Engineer: The site on this VOC family protein from Rhodospirillales mixes acidic side chains, an arginine and nonpolar patches, so a binder has to suit both charge and shape.

The target sequence is: MAKKVAPVPKGYRTVTPSLVVRGADAALGFYADVFGAEVLSRTYAEDEVTVLHAEMKIGNSIVVVSDELPAFGIWSPLAYGGSAVAQHLYVANVDEIWEHAVDAGCTVLVPLADTLYGERFAKVVDPFGHVWSMSKRIPAPKAEDIKAKTQAEGFSIYEPVGNREEQPYPTADGTQTESETAAA

The starting nanobody is: ELQLVESGGGLVQAGGSLTVSCAASGFTIRYFQMGWSRQAPGKERELVAAIDHKGTTNYADTVKGRFTISRDNAKNTLYLQMNSLKPEDTAMYYCAAAYRPSRRLPVEYYDYWGQGTQVTVSG

Computed backbone of the complex, before any changes:
């Protein structure tokens, strides 16, 4: 008979994402609506609106969600102008999730498309500032074919394809070019 | 690119009714607390009605029983039905959105604001 608490709870992984969100109660509803998240637990602060700790399950993965606590210096991506971390979702229904994400107000970073690397892939920013990428595995060309195609297409980390003719910054009147809008 | 655009303001006689609406674009209102505030000339802006993401409403005492806030998440639109209007209700009415719900009506918790629509109650 086991008398001690397991170091990793059953159904969890050693590395478990923990997202800070501004408006976590509403964000849990968003994740349920868009990603099919199942909220497993939710603990409120004394104000009965601030979420101190919540756990949700997306597929086979647990994600912790909690509210900002400014008094303790705990902020969300909205306070930092974004997030450098993306949560990646491997899903069979990537087209459906993509459409739900866009309809629910996500900002598109990479539009849904088939890639050279054997994935149908998209990347978005949710209304709370967190980055999500998503993909469905698809048949891929062989590695040597990928290298040849990448070289032929002229990929560069310094000059994104499709924006080579664009100005390096917005015009004096603040308008953005259509190329910058399309590249998003 | 988040935008809140109010409409439906106008001139109405005291005792009358008016509905103002707020169309949101660039985001879905479903996951936000939405609110209506007003500002009369020479007065501070006050939040008069709020509705959270669950549909729970809260009203300022000055409008309880006369005003009704509602949301249509499918149309991405917020409404304020104003009945039994008084000259004191004359103000610019602003739509607002907040990430965090609040049980009080504090204006400073709202993150996004519209440009407003004028409601003038005569008589």
């Amino acid at each position: 008979m086991a008398k001690k608490v397991a170091p990793v709870p059953k159904g969890y992984r050693t590395v478990t994402p923990s997202l800070v969100v501004r408006g976590a109660d509403a964000a849990l509803g968003f994740y349920a609506d868009v990603f099919g998240a199942e909220v497993l637990s939710r603990t409120y602060a004394e104000d009965e609106v601030t979420v101190l700790h919540a756990e949700m399950k997306i597929g086979n993965s647990i994600v912790v969600v909690s509210d900002e606590l400014p008094a303790f210096g705990i902020w969300s991506p909205l306070a930092y102008g974004g997030s450098a971390v993306a949560q990646h979702l491997y899903v069979a229904n990537v087209d459906e999730i993509w459409e739900h994400a866009v309809d629910a107000g996500c900002t598109v970073l990479v539009p849904l498309a088939d890639t050279l690397y054997g994935e149908r892939f998209a990347k978005v920013v949710d209304p709370f500032g967190h980055v999500w990428s998503m993909s469905k595995r698809i048949p891929a060309p062989k590695a040597e074919d990928i290298k040849a195609k990448t070289q032929a297409e002229g990929f560069s980390i310094y000059e994104p394809v499709g924006n080579r003719e664009e100005q390096p910054y917005p015009t004096a009147d603040g308008t953005q070019t259509e190329s910058e809008t399309a590249a998003a | 690119e988040l935008q809140l655009v109010e409409s439906g303001g106008g001139l109405v006689q005291a005792g009358g009714s008016l509905t103002v609406s707020c169309a949101a674009s660039g985001f879905t209102i479903r996951y936000f607390q939405m609110g209506w505030s007003r500002q009369a000339p020479g007065k501070e802006r006050e939040l008069v009605a709020a509705i959270d993401h669950k549909g729970t409403t809260n009203y300022a005492d000055t409008v309880k029983g006369r005003f009704t806030i509602s949301r249509d998440n499918a149309k991405n639109t917020l409404y304020l039905q104003m009945n039994s209007l008084k000259p004191e209700d004359t103000a610019m009415y602003y739509c607002a959105a907040a990430y965090r719900p609040s049980r009080r009506l504090p204006v400073e918790y709202y993150d996004y604001w519209g440009q407003g629509t004028q409601v003038t109650v005569s008589g």

How do they meet?

Analyst: All the structures and binding outcomes here are computed, and none is measured. Numbering runs sequentially along each chain. In the binder's CDR1 loop, T28 rests on target A104, while Y31 lies against target G29, F30 and D33, hydrogen bonding to the last. In CDR2, H53 and K54 engage target D25. In CDR3, Y99 sits against target R22, L78, P127 and F128, and R100, P101 and R103 reach target T50, V49 and E48, respectively.

Engineer: The first trial makes Y31P+Y99R in the binder. What happens?

Analyst: Predicted affinity is lower, so the start remains the current lead. The variant has no reliable pose. Both tyrosines supply ring packing and a hydrogen bond, and an arginine might be repelled by target R22, but the two effects can't be separated.

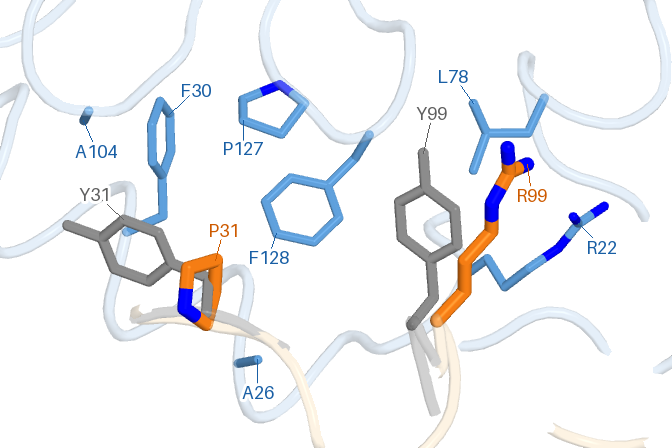
Y31P+Y99R overlaid on the earlier pose near target R22, F30 and F128, with old side chains gray, new ones orange and target residues blue. Throughout, dashed lines are the polar contacts of just the one model drawn; the text goes by what most predictions agree on, which may be fewer bonds.

Engineer: What about Y31Q+Y99G+R103Y?

Analyst: This also has lower predicted affinity than the start, and its placement is uncertain. It removes the same two rings, plus the charge that pairs binder R103 with target E48. Any of these losses could contribute.

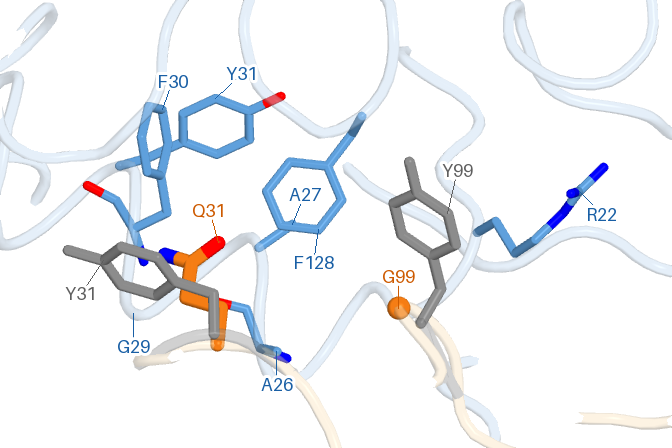
Y31Q and Y99G laid onto the earlier pose, beside target R22, G29, F30 and F128.

Engineer: And R30K alone, in CDR1?

Analyst: Predicted affinity is higher, making this the current lead. The arginine only grazes target D33, whereas the lysine forms a salt bridge with it. The shorter side chain may position its charge better, apparently outweighing the packing lost between binder T28 and target A104, and between binder Y31 and target D33.

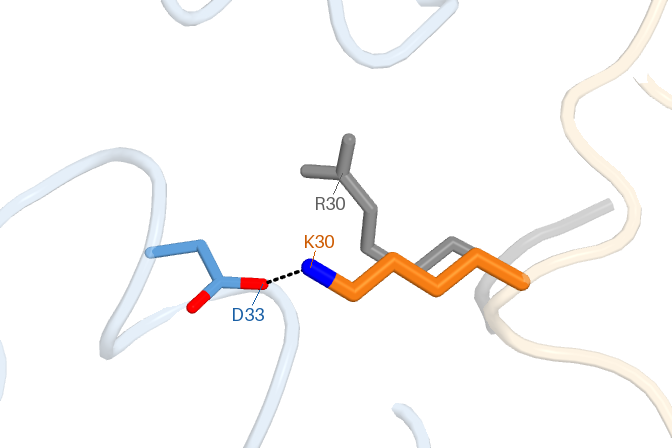
R30K beside target D33.

Engineer: With K30 carried forward, how does P101V+Y112V do?

Analyst: It gives far lower predicted affinity and is dropped. In the current lead, binder P101 touches target V49, while Y112, also in CDR3, has no stable contact. The valines might alter the loop's shape, but there is no dependable pose to show it.

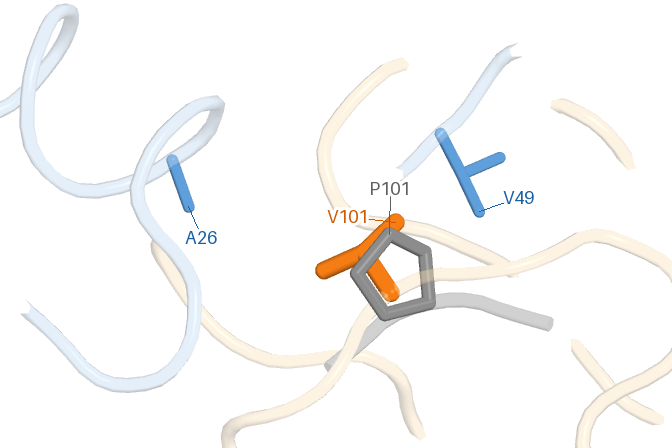
P101V superimposed on the earlier pose, with target A26 and V49.

Engineer: What comes of T56I+D111E?

Analyst: Higher predicted affinity, and both changes are kept. Binder D111 in CDR3 hardly reaches target R22, but glutamate, one methylene longer, makes a salt bridge to it. Position 56 in CDR2 has no lasting contact before or after. The extra reach is a plausible explanation, though this trial doesn't isolate it.

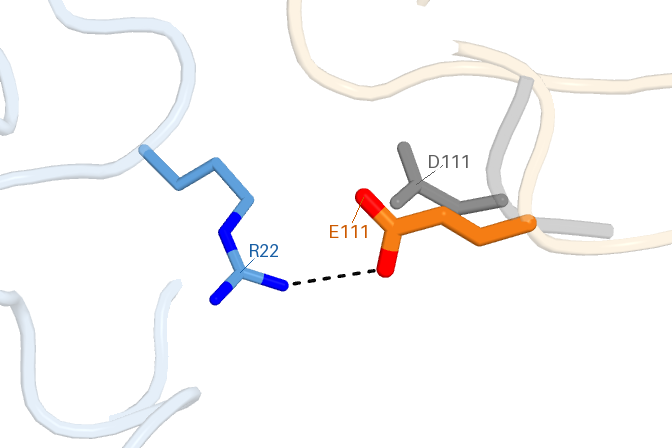
D111E next to target R22.

Engineer: How does Y31I+P101G compare with that design?

Analyst: Its predicted affinity is far lower, so the current lead stands. No clear pose emerges. Isoleucine lacks the tyrosine's flat ring and hydroxyl, which probably suit the target helix around F30 and D33, and glycine may loosen CDR3 near target V49.

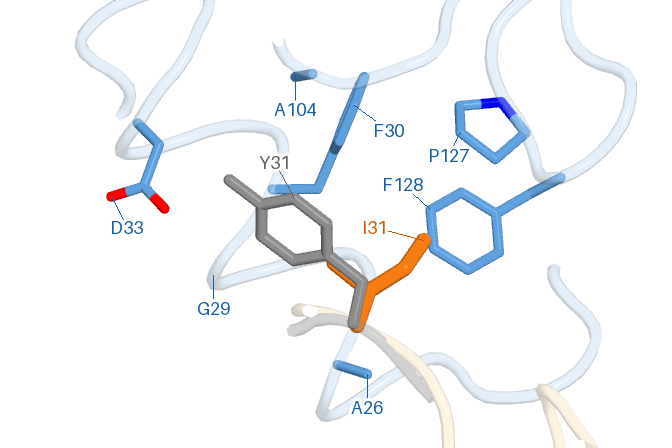
Y31I placed on the earlier pose, near target G29, F30 and D33.

Engineer: Take Y99A+R103I, both in CDR3.

Analyst: Predicted affinity is far lower here too, and the binding geometry is unresolved. In the current lead, Y99 lies against target R22, L78 and F128 and hydrogen bonds to the backbone of target P127. Alanine is probably too small to fill that space, and isoleucine cannot form a salt bridge with target E48.

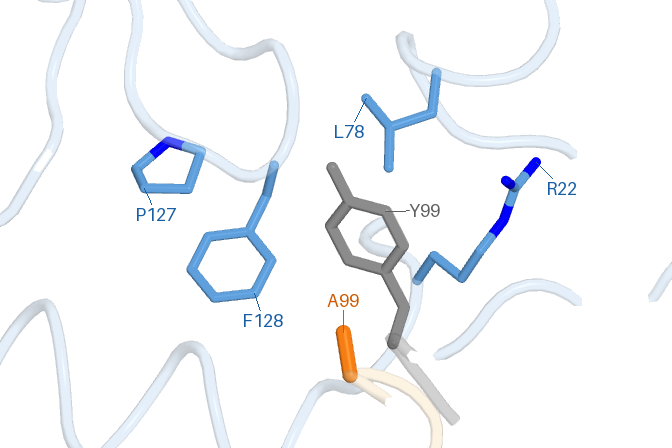
Y99A among target R22, L78, P127 and F128.

Engineer: What does Y99H+Y109L do?

Analyst: The pair gives higher predicted affinity and joins the current lead. Histidine, a smaller polar ring, keeps the packing against target R22, L78 and F128 and the backbone hydrogen bond to P127. Binder position 109, also in CDR3, makes no consistent contact either way.

Elsewhere, binder F32 gains contact with target P127, and binder R100 gains a hydrogen bond to the backbone of target E68 and no longer sits near the like charge of target R22. These adjustments may explain the gain, but neither change can take the credit alone.

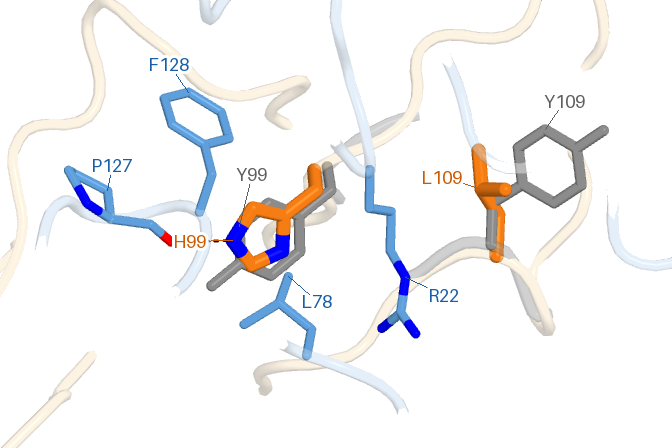
Y99H+Y109L with target R22, L78, P127 and F128.

Engineer: From there, what about F32R+R103G?

Analyst: Far lower predicted affinity, so neither is kept. The model can't place this variant with confidence. A charged side chain replaces the CDR1 ring resting on target P127, and glycine removes the side chain that lies against and pairs with target E48. Both could be costly.

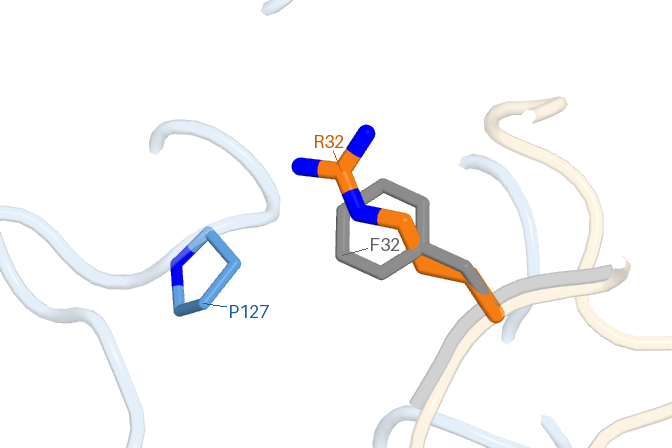
F32R overlaid on the earlier pose beside target P127.

Engineer: And H99F+R103K?

Analyst: Predicted affinity comes out far lower, with no trustworthy pose. Phenylalanine keeps a ring but has no side-chain donor for the backbone of target P127. Lysine keeps the charge facing target E48 but lacks arginine's broad guanidinium group. Keeping the general chemical class seems insufficient at one or both positions.

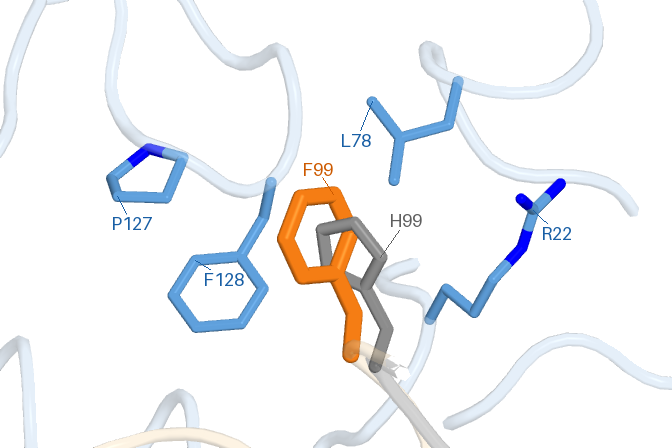
H99F surrounded by target R22, L78, P127 and F128.

Engineer: How does H99W+R100L fare?

Analyst: The variant is far lower in predicted affinity, and its pose is doubtful. Tryptophan may be too bulky for the space by target L78 and F128. Leucine cannot reproduce binder R100's polar contacts, which are hydrogen bonds to target T50 and the E68 backbone and a salt bridge with target D67.

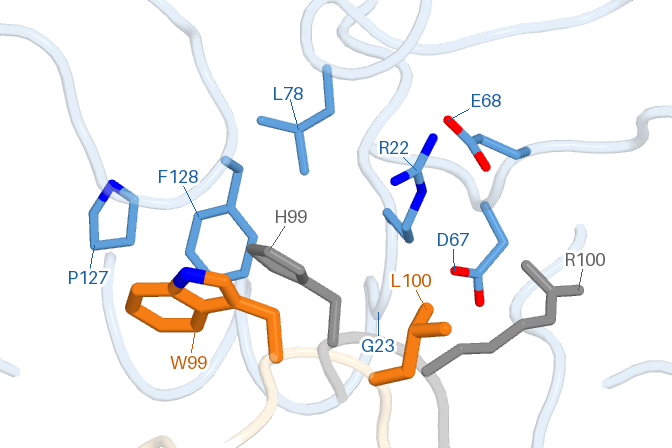
H99W+R100L near target R22, D67, E68, L78 and F128.

Engineer: What is the result for Y31R+K54E?

Analyst: Again, predicted affinity is far lower. Binder K54 forms a salt bridge with target D25, so glutamate there would be expected to repel. Arginine at binder position 31 could in principle pair with target D33, but gives up the tyrosine ring. Without a settled pose, these remain inferences.

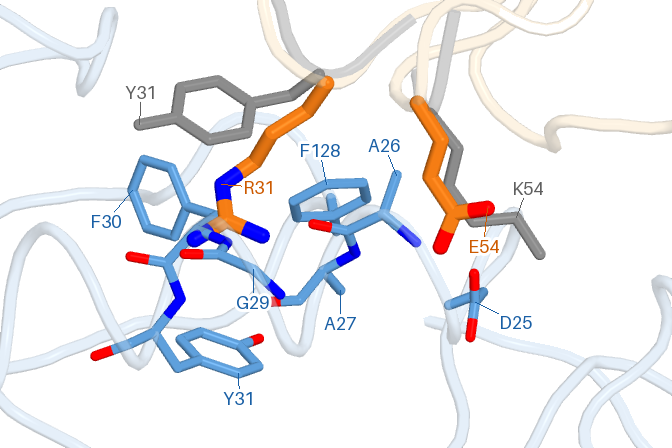
Y31R+K54E laid onto the earlier pose, with target D25, A26, G29 and F30.

Engineer: What about R103I by itself?

Analyst: That single change makes predicted affinity far lower, and the current lead stays. Arginine lies against target E48 and forms a salt bridge with it, while isoleucine holds no steady contact. Binder R100 also loses its hydrogen bond to the target E68 backbone. This isolates R103 as important, probably for its charge pairing and perhaps for positioning the loop.

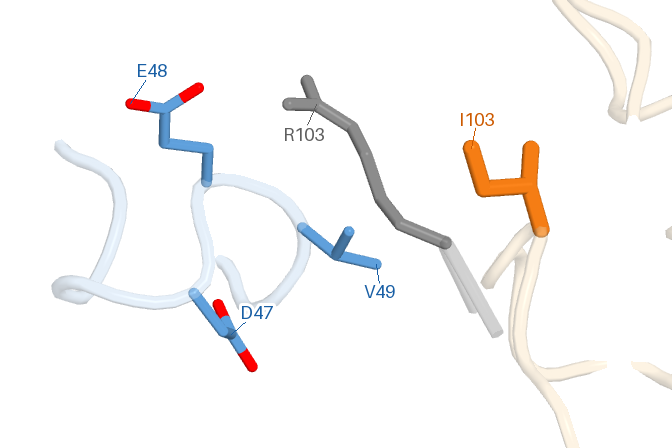
R103I by target D47, E48 and V49.

Engineer: How does T28A+P101A+P106R turn out?

Analyst: Predicted affinity is higher, and all three enter the current lead. Binder T28, which by now hydrogen bonds to the backbone of target A104, gives way to an alanine that nestles against that residue. Binder A101 only brushes target V49, where proline made fuller contact, and position 106 in CDR3 has no regular partner as either residue. These contacts don't explain the gain, though they show that proline is not required at 101.

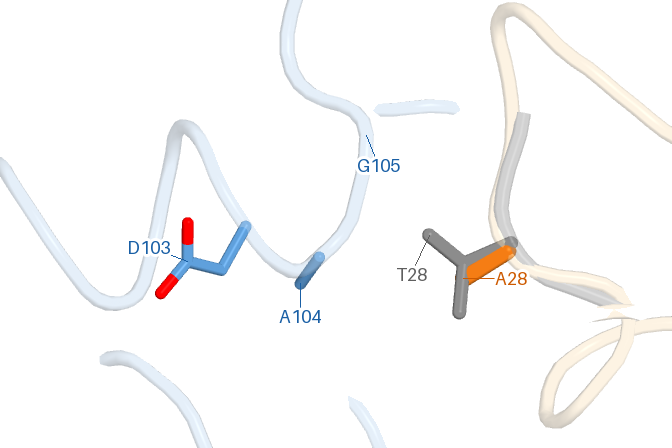
T28A alongside target D103, A104 and G105.

Engineer: And E111W on that background?

Analyst: It leaves predicted affinity far lower, so glutamate stays. No convincing pose is found. Tryptophan cannot make the salt bridge to target R22 and adds considerable bulk, either of which could account for the drop.

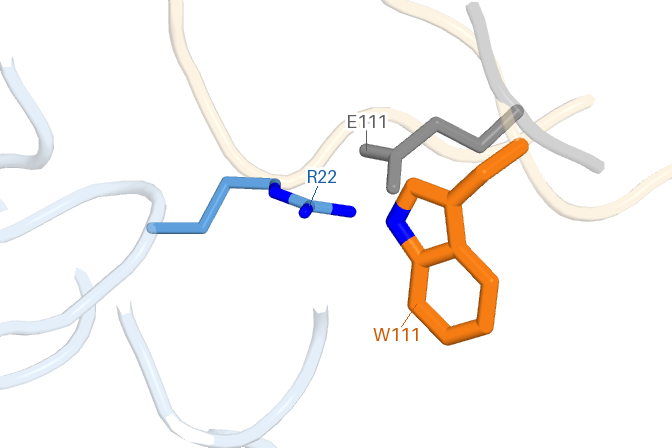
E111W with target R22.

Engineer: What happens with K30Y+R103H?

Analyst: Predicted affinity is far lower than the current lead's. The salt bridges to target D33 and E48 both disappear. Binder Y30 finds no stable partner, and H103 keeps only the arginine's contact with target V49. Binder A28 and F32 also lose their packing on target A104 and P127. The missing charge pairs are a likely cause, with their shares unknown.

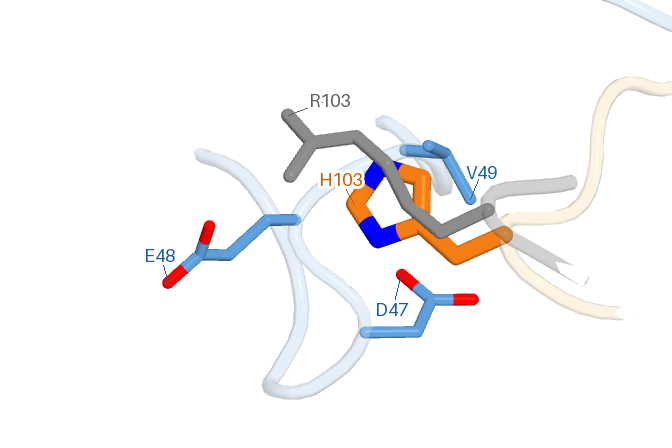
R103H near target D47, E48 and V49.

Engineer: Which design ranks highest overall?

Analyst: The one carrying T28A+R30K+T56I+Y99H+P101A+P106R+Y109L+D111E. Its predicted affinity is far higher than the start's, and its interface is modelled with confidence.

Its sequence is: ELQLVESGGGLVQAGGSLTVSCAASGFAIKYFQMGWSRQAPGKERELVAAIDHKGITNYADTVKGRFTISRDNAKNTLYLQMNSLKPEDTAMYYCAAAHRASRRLRVELYEYWGQGTQVTVSG

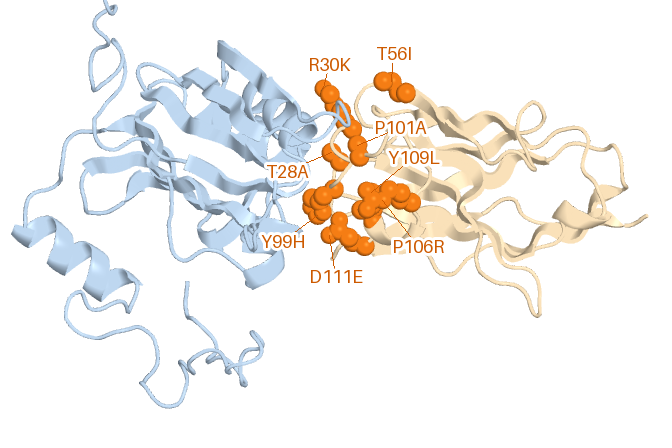
The whole final complex, with the target pale blue, the binder pale orange and side chains that differ from the start as orange spheres.

Engineer: So what does this target want from a binder?

Analyst: The predictions favor complementary charges with suitable reach: binder K30 against target D33, K54 against target D25, R103 against target E48, and E111 against target R22. Single changes support the choices at 30, 103 and 111, while K54 is varied only in combination.

They also favor rings on the nonpolar surfaces. Binder Y31 covers target G29 and F30 and hydrogen bonds to D33. Binder F32 rests on target P127, and binder H53, never varied, meets target D25 and A26. At binder position 99, a modest ring that can donate a hydrogen bond, histidine in the best design, fits against target R22, L78 and F128 while reaching the P127 backbone. Alanine is accommodated at binder positions 28 and 101.

The clearest things to avoid are hydrophobic replacements for the charged side chains at binder positions 103 and 111. Variants that reverse the charge at 54, replace R100, remove the rings at 31 or 32, or put anything tried besides tyrosine or histidine at 99 also have lower predicted affinity, although that evidence comes from combined changes.